# Fitting a minibinder to SpoVG

The binder covers a surface of strands and loops on the putative bacterial septation protein SpoVG, along with the edge of a helix. This surface mixes hydrophobic side chains with charged ones.

Target sequence: MQVTEVRIRKVGQDGSKMKAVCSVTFDNVFVVHDIKVVEGERGLFVAMPSRRTPAGEFRDIAHPITSDARQTIQEAILKAYQEME

Starting binder, 94 residues: SREEELVARMYRELNKYVNKMFKLGEREGSEEEYDEVFEQFVEAVDEFAKEIPKLEDTSSAKKALEDILREAEEKGGLPSAFRDLLEDMIEMLD

In silico complex, binder last:
Amino acid sequence: MQVTEVRIRKVGQDGSKMKAVCSVTFDNVFVVHDIKVVEGERGLFVAMPSRRTPAGEFRDIAHPITSDARQTIQEAILKAYQEME
Amino acid sequence: SREEELVARMYRELNKYVNKMFKLGEREGSEEEYDEVFEQFVEAVDEFAKEIPKLEDTSSAKKALEDILREAEEKGGLPSAFRDLLEDMIEMLD
């Protein structure tokens, strides 16, 4: 599994914890939208998209299920964020 | 004690935002408000992350964070963004 494209835009006002919204394309064939870049005390991190279910819960609609996949996604997004400067 | 009061305040404040998130799930069209509650939760986690490692004994703070996680899972579970922040705080205290 490879991240083959990151499309990213900055969001929020100065001081906001939400820094960017992005989409990630995998292997040139599959895209996940609405991934957020968030600033915490210990640095930037990635929040996967969540949506309200019919049962009334907020649940991830896409997320990595291995630590290697999580790291691959996070590194690609944060690299793209830094390059926006 | 001041340390016991800090842990109790953390438990109460972090749970406040978790419970707001669950309440938003009851209402259609709450996605923007969900993002706002999540941002407030991040701010609260950041505030306590500065102070909780300074405690002489961090075991009660770790227990409180574990209780928040367990209780939230009993109510229906947390999106990974909320859960990961709580787990990161717990890991910081190990």

Every structure and binding outcome here is a computational prediction, not a measurement. Each variant is made from the working design, the best so far, and compared with it. Swaps are always in the binder, and the target's residues are marked as such.

## Helices 1 and 2 and their neighbors

Suppose we introduce L24A in helix 1: what happens to binding? It is predicted to decrease. L24 only grazes target R52 and F58, yet with alanine the binder has no reliable placement. Leucine's bulk may support this edge of the interface, so we keep it.

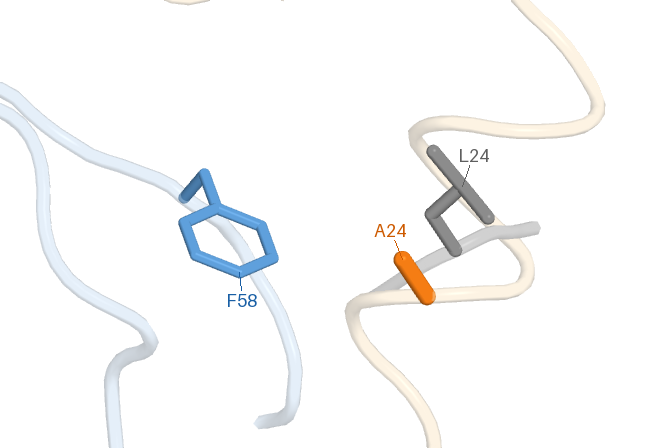
L24A beside target F58, with the old side chain gray, the new one orange and target residues blue. Throughout, dashed lines are the polar contacts of just the one model drawn; the text follows the consensus of the predictions, so the two can differ.

Take K50R in helix 2: better binder, worse binder, or equivalent? Equivalent, by prediction. Lysine rests against target E41, and arginine does the same while adding a salt bridge. Exposed charge pairs often gain little because water competes for them. K50 stays.

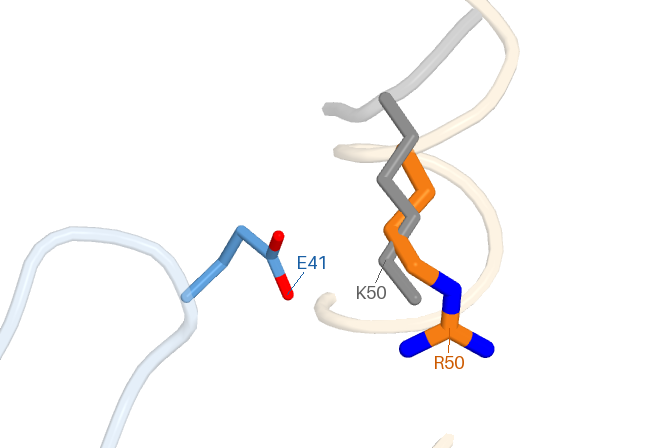
K50R beside target E41.

With L24R, F38Y and E39D together, does predicted binding drop? Yes, steeply, and the docking becomes uncertain. F38 sits among target M18, V38, F45 and A47, where a hydroxyl could be costly to bury. Aspartate may not reach the hydrogen bonds from E39 to target S16 and the K17 backbone, and R24 brings charge near target R52. Any of these could be responsible.

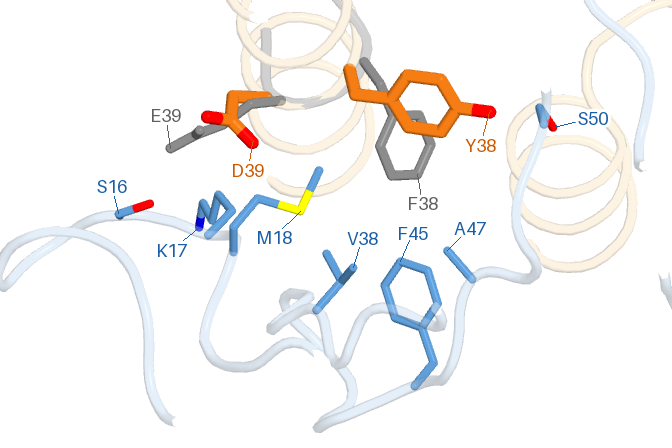
F38Y and E39D laid onto the earlier pose, with target S16, K17, M18, V38, F45 and A47.

How does a variant with K23H and L85I compare with the working design? Its predicted affinity falls far short, with no dependable pose. K23 has no lasting target contact, while L85 in helix 4 lies against target F45. Isoleucine branches nearer the backbone and may fit there poorly, though the two swaps cannot be separated.

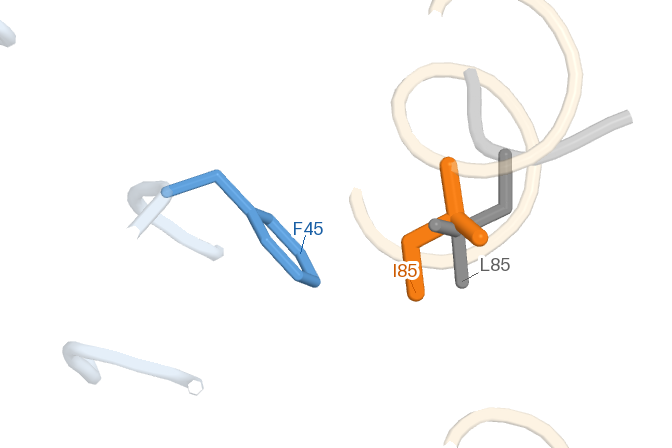
L85I beside target F45.

Is the E31R and D46E variant a stronger or weaker binder? Much weaker in the prediction, which cannot place it firmly. D46 forms a salt bridge with target K17 and a hydrogen bond to the target E41 backbone, both of which a longer side chain could disturb. E31R, meanwhile, puts a positive charge near target R52 and may be repelled.

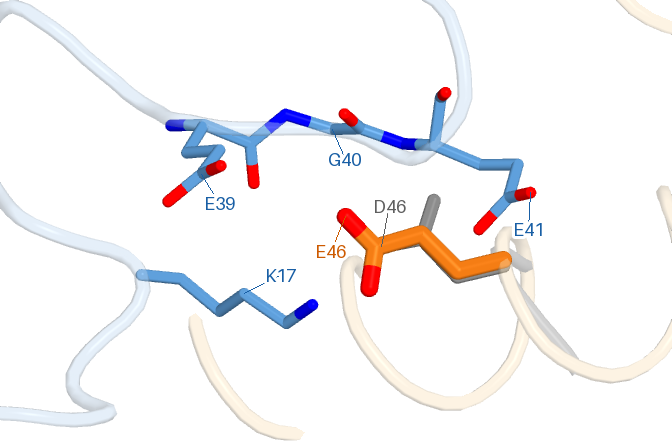
D46E laid onto the earlier pose, with target K17, G40 and E41.

What happens if we introduce M21Y and R27Y in helix 1? Computed binding decreases sharply, and no clear arrangement emerges. Flexible M21 lies against target F58, and the backbone of R27 hydrogen-bonds to target R52. Rigid rings might crowd either spot.

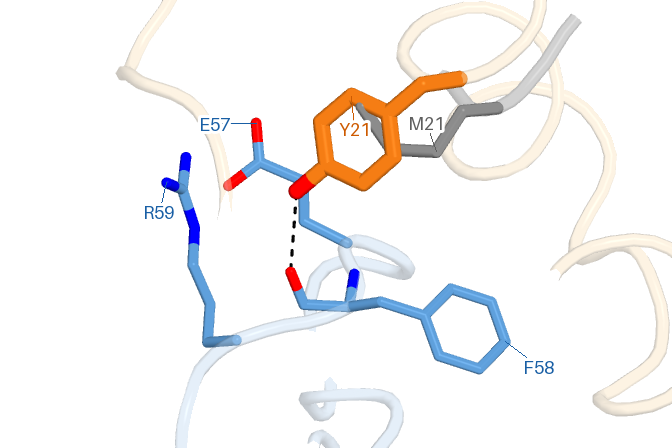
M21Y with target E57, F58 and R59.

## The polar borders of helix 2

Is a variant with E28R and E39A better, worse or equivalent? It is predicted to be equivalent. Loop position 28 still only brushes target R52. A39 keeps touching target K17 but gives up the hydrogen bonds of E39, and binder V42, E43 and D46 lose contacts with that lysine. New salt bridges, from K50 to target E41 and D88 to target R70, may compensate. Neither swap is kept.

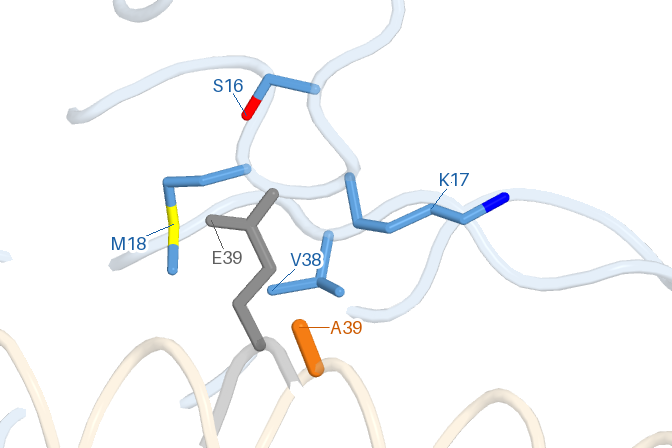
E39A with target S16, K17, M18 and V38.

Now judge D35N alone: does binding drop? Yes, the predicted loss is large, and the pose is no longer trustworthy. D35 forms a salt bridge with target K36. Asparagine is nearly the same size but neutral, which suggests that the charge itself matters.

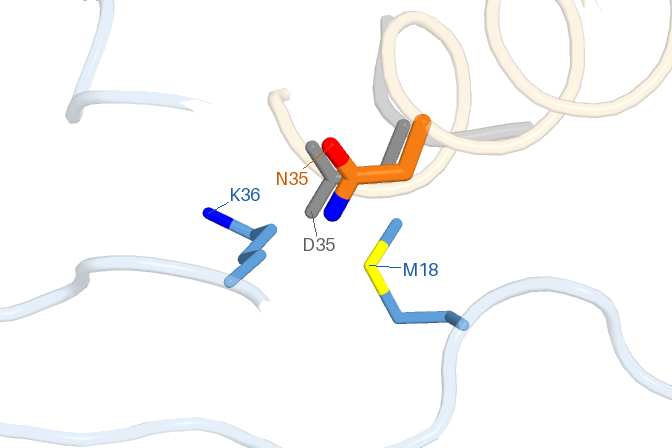
D35N with target M18 and K36.

How does the combination of E28G, D46G and D84F compare? It falls short in predicted affinity and lacks a settled pose. E28 has little contact to lose, but the other swaps remove the salt bridges from D46 to target K17 and from D84 to target R70. This variant alone cannot tell us which change matters.

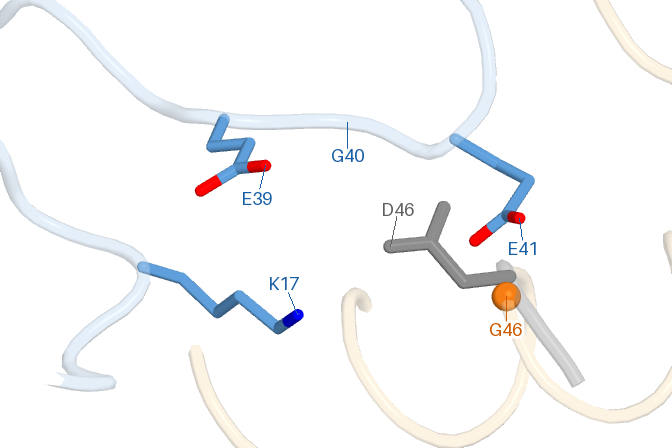
D46G with target K17, G40 and E41.

Do S30D and E39R make a stronger or weaker binder? A far weaker one, by computation, with its placement in doubt. Loop residue S30 lies just within reach of target R52 and F58. E39R replaces an acid beside target K17 with a like charge, so repulsion is plausible, although S30D may contribute.

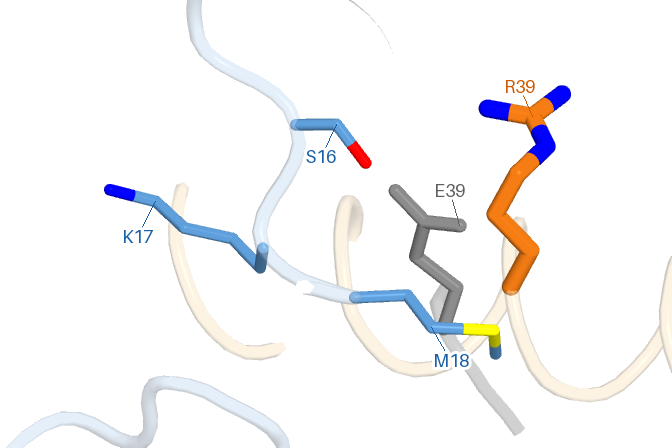
E39R with target S16, K17 and M18.

If we pair E31R with E39D, what happens to binding? It is expected to decrease greatly, and the complex is poorly defined. Arginine again approaches target R52, and aspartate again shortens the reach toward target S16. Both swaps have appeared only in heavy losses, but never alone.

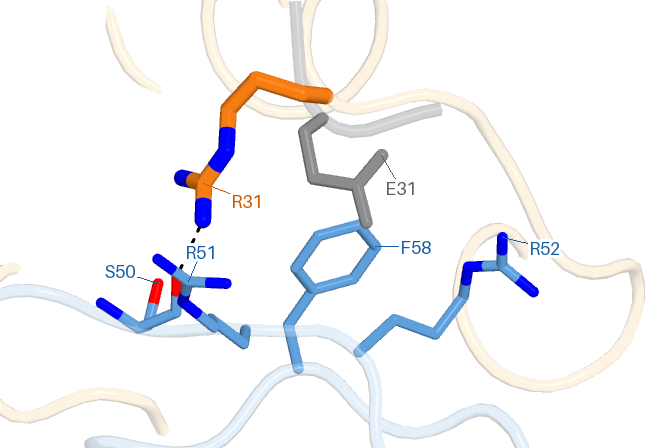
E31R with target S50, R51, R52 and F58.

Consider G25L with V42N: better, worse or equivalent? Far worse in the model, which finds no convincing fit. The G25 backbone hydrogen-bonds to target R52, in a spot where leucine may lack room. V42 nestles against target K17 and V38, a contact that polar asparagine probably suits less well.

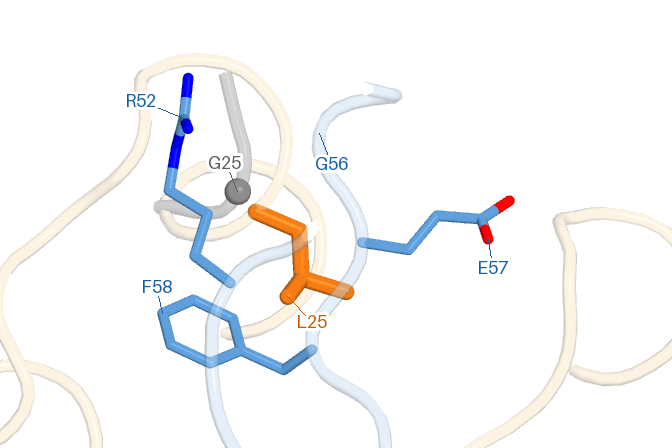
G25L laid onto the earlier pose, with target R52, G56, E57 and F58.

Does binding drop with Y34F and D35E? Yes, predicted binding plunges and the docking is unreliable. Y34 lies against target S50 and F58 and here loses its hydroxyl. D35E keeps the charge facing target K36 but moves it outward. Chemically mild swaps can evidently be costly, though we cannot apportion the loss.

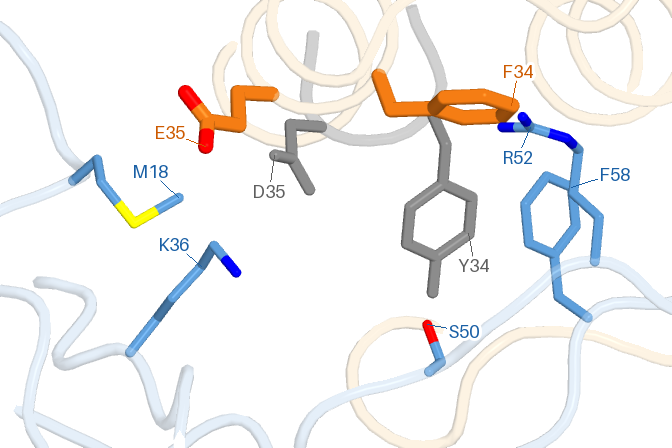
Y34F and D35E with target M18, K36, S50 and F58.

## Helices 3 and 4 against the target's strands

How does G76Q in helix 3 compare with the working design? It outperforms it in predicted affinity. Glycine offers only a backbone hydrogen bond to target R59. Glutamine keeps that bond and lays its side chain against target E57. The added contact probably helps, as may glutamine's greater preference for a helix. G76Q joins the working design.

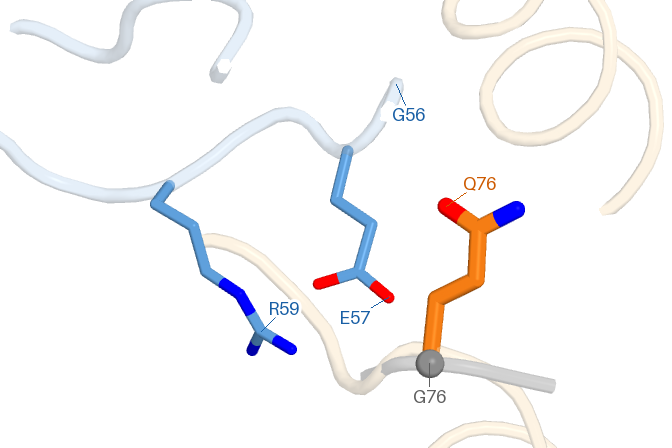
G76Q with target G56, E57 and R59.

Is the variant with E43S, G77P and S80T stronger or weaker? Neither: it is modelled as about on par. Proline in the loop settles against target R59. T80 keeps serine's hydrogen bonds to target D60 and adds packing with target D60 and H63. However, S43 draws away from target K17, and binder E39 loses its bond to that residue's backbone. Gains and losses may cancel, and the swaps are set aside.

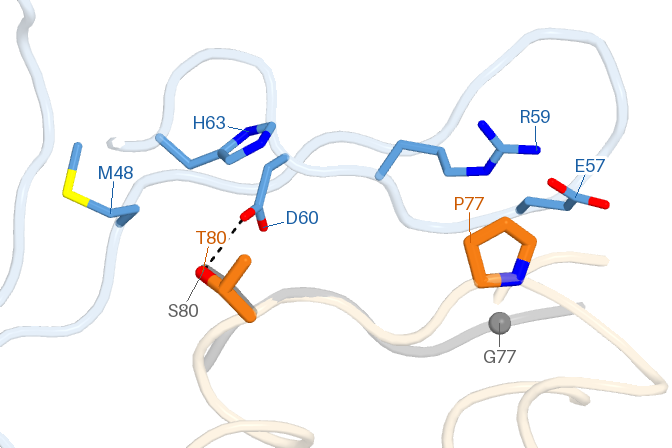
S80T and G77P with target R59, D60 and H63.

What happens to binding when we introduce A81Y in helix 4? The prediction shows a large decrease and no secure pose. A81 sits directly against target A47. Two alanines in contact leave little space, so tyrosine probably pushes the surfaces apart.

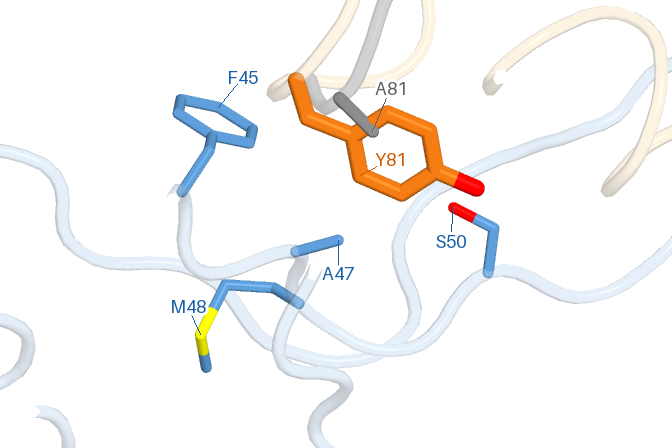
A81Y with target F45, A47, M48 and S50.

## Along helix 2 and the loop before it

Evaluate E28G with E31N: better, worse or equivalent? A better binder, by prediction. E31 only skims target R52 and F58, whereas N31 hydrogen-bonds to the target S50 backbone and rests on target R51.

G28 makes little contact itself but may let the loop rearrange. The G29 backbone takes over bonding to target R52 from G25 and R27, E26 pairs backbones with target G56, and L24 closes onto target F58. The swaps share the credit, and both are carried forward.

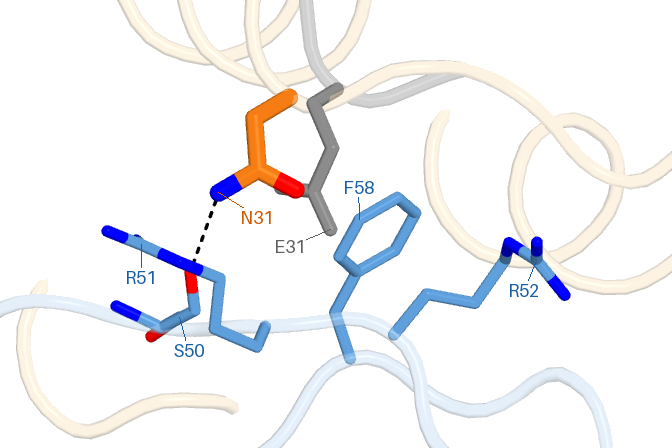
E31N with target S50, R51, R52 and F58.

With E43S, D46G and A49Q, all in helix 2, does binding drop? No, it is predicted to climb. S43 largely lets go of target K17, G46 gives up the salt bridge and hydrogen bond of D46, and binder F38 leaves target A47. Position 49 shifts its contact from target E41 to target R42.

These contacts do not fully explain the gain, though removing acids near target E41 may ease repulsion. All three swaps are kept. Since E28G and D46G have now each appeared in an improvement, D84F becomes the likeliest cause of the earlier loss with them.

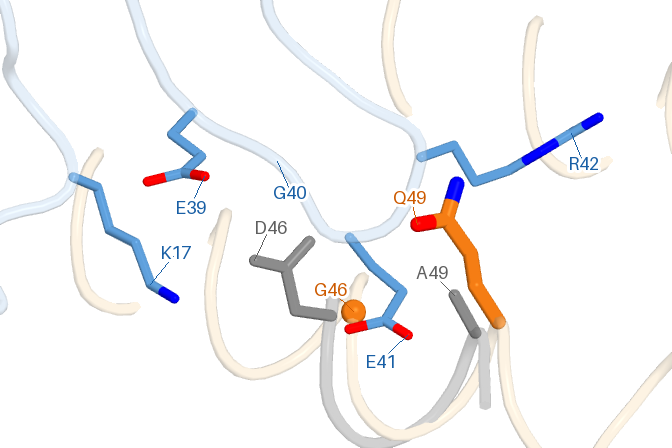
D46G and A49Q with target K17, G40, E41 and R42.

How does a variant with G25A and E39S compare? Its predicted affinity falls short. A25 gains a backbone bond to target R52 and contact with target E57 and F58, but the backbone bonds from E26 to target G56 and G29 to target R52 disappear. S39 loses the hydrogen bond to target S16 and scarcely reaches target K17. Since E39A was tolerated in another setting, the disturbed loop may matter more. Neither swap is kept.

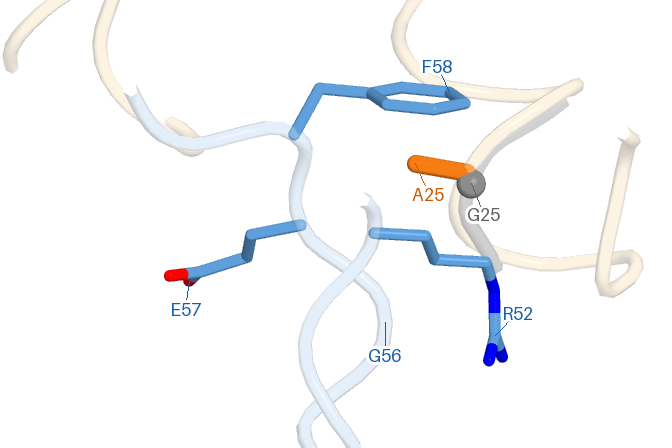
G25A with target R52, G56, E57 and F58.

## What the SpoVG surface asks for

The best design overall carries E28G, E31N, E43S, D46G, A49Q and G76Q. It is predicted to bind far better than the start, with a confidently modelled interface.

Final binder: SREEELVARMYRELNKYVNKMFKLGERGGSNEEYDEVFEQFVSAVGEFQKEIPKLEDTSSAKKALEDILREAEEKQGLPSAFRDLLEDMIEMLD

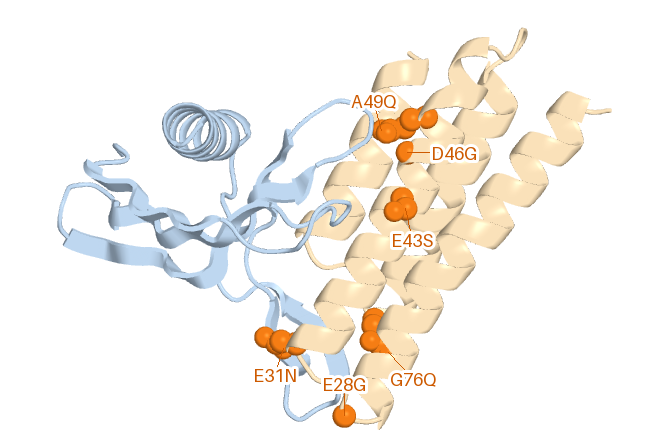
The final complex, with the target pale blue, the binder pale orange and the changed side chains as orange spheres.

The predictions favor two hydrophobic clusters. Binder M21, L24, Y34 and P79 gather around target F58, while F38, V42 and L85 cover the patch formed by target M18, V38 and F45. Position 81, facing target A47, appears to need a small side chain.

Among polar contacts, the clearest preference is for aspartate at 35, opposite target K36. The favored design also keeps D84 against target R70 and a small hydroxyl side chain at 80 against target D60. At the margins, the predictions favor glutamine at 76 and, as parts of combined changes, amides at 31 and 49, glycine at 28 and small residues at 43 and 46.

They argue against shrinking L24, enlarging A81 or neutralizing D35. More tentatively, they discourage side chains at 25, arginine at 31 or 39, and polar groups in the hydrophobic clusters. Extra contacts at the rim do not by themselves ensure better predicted binding.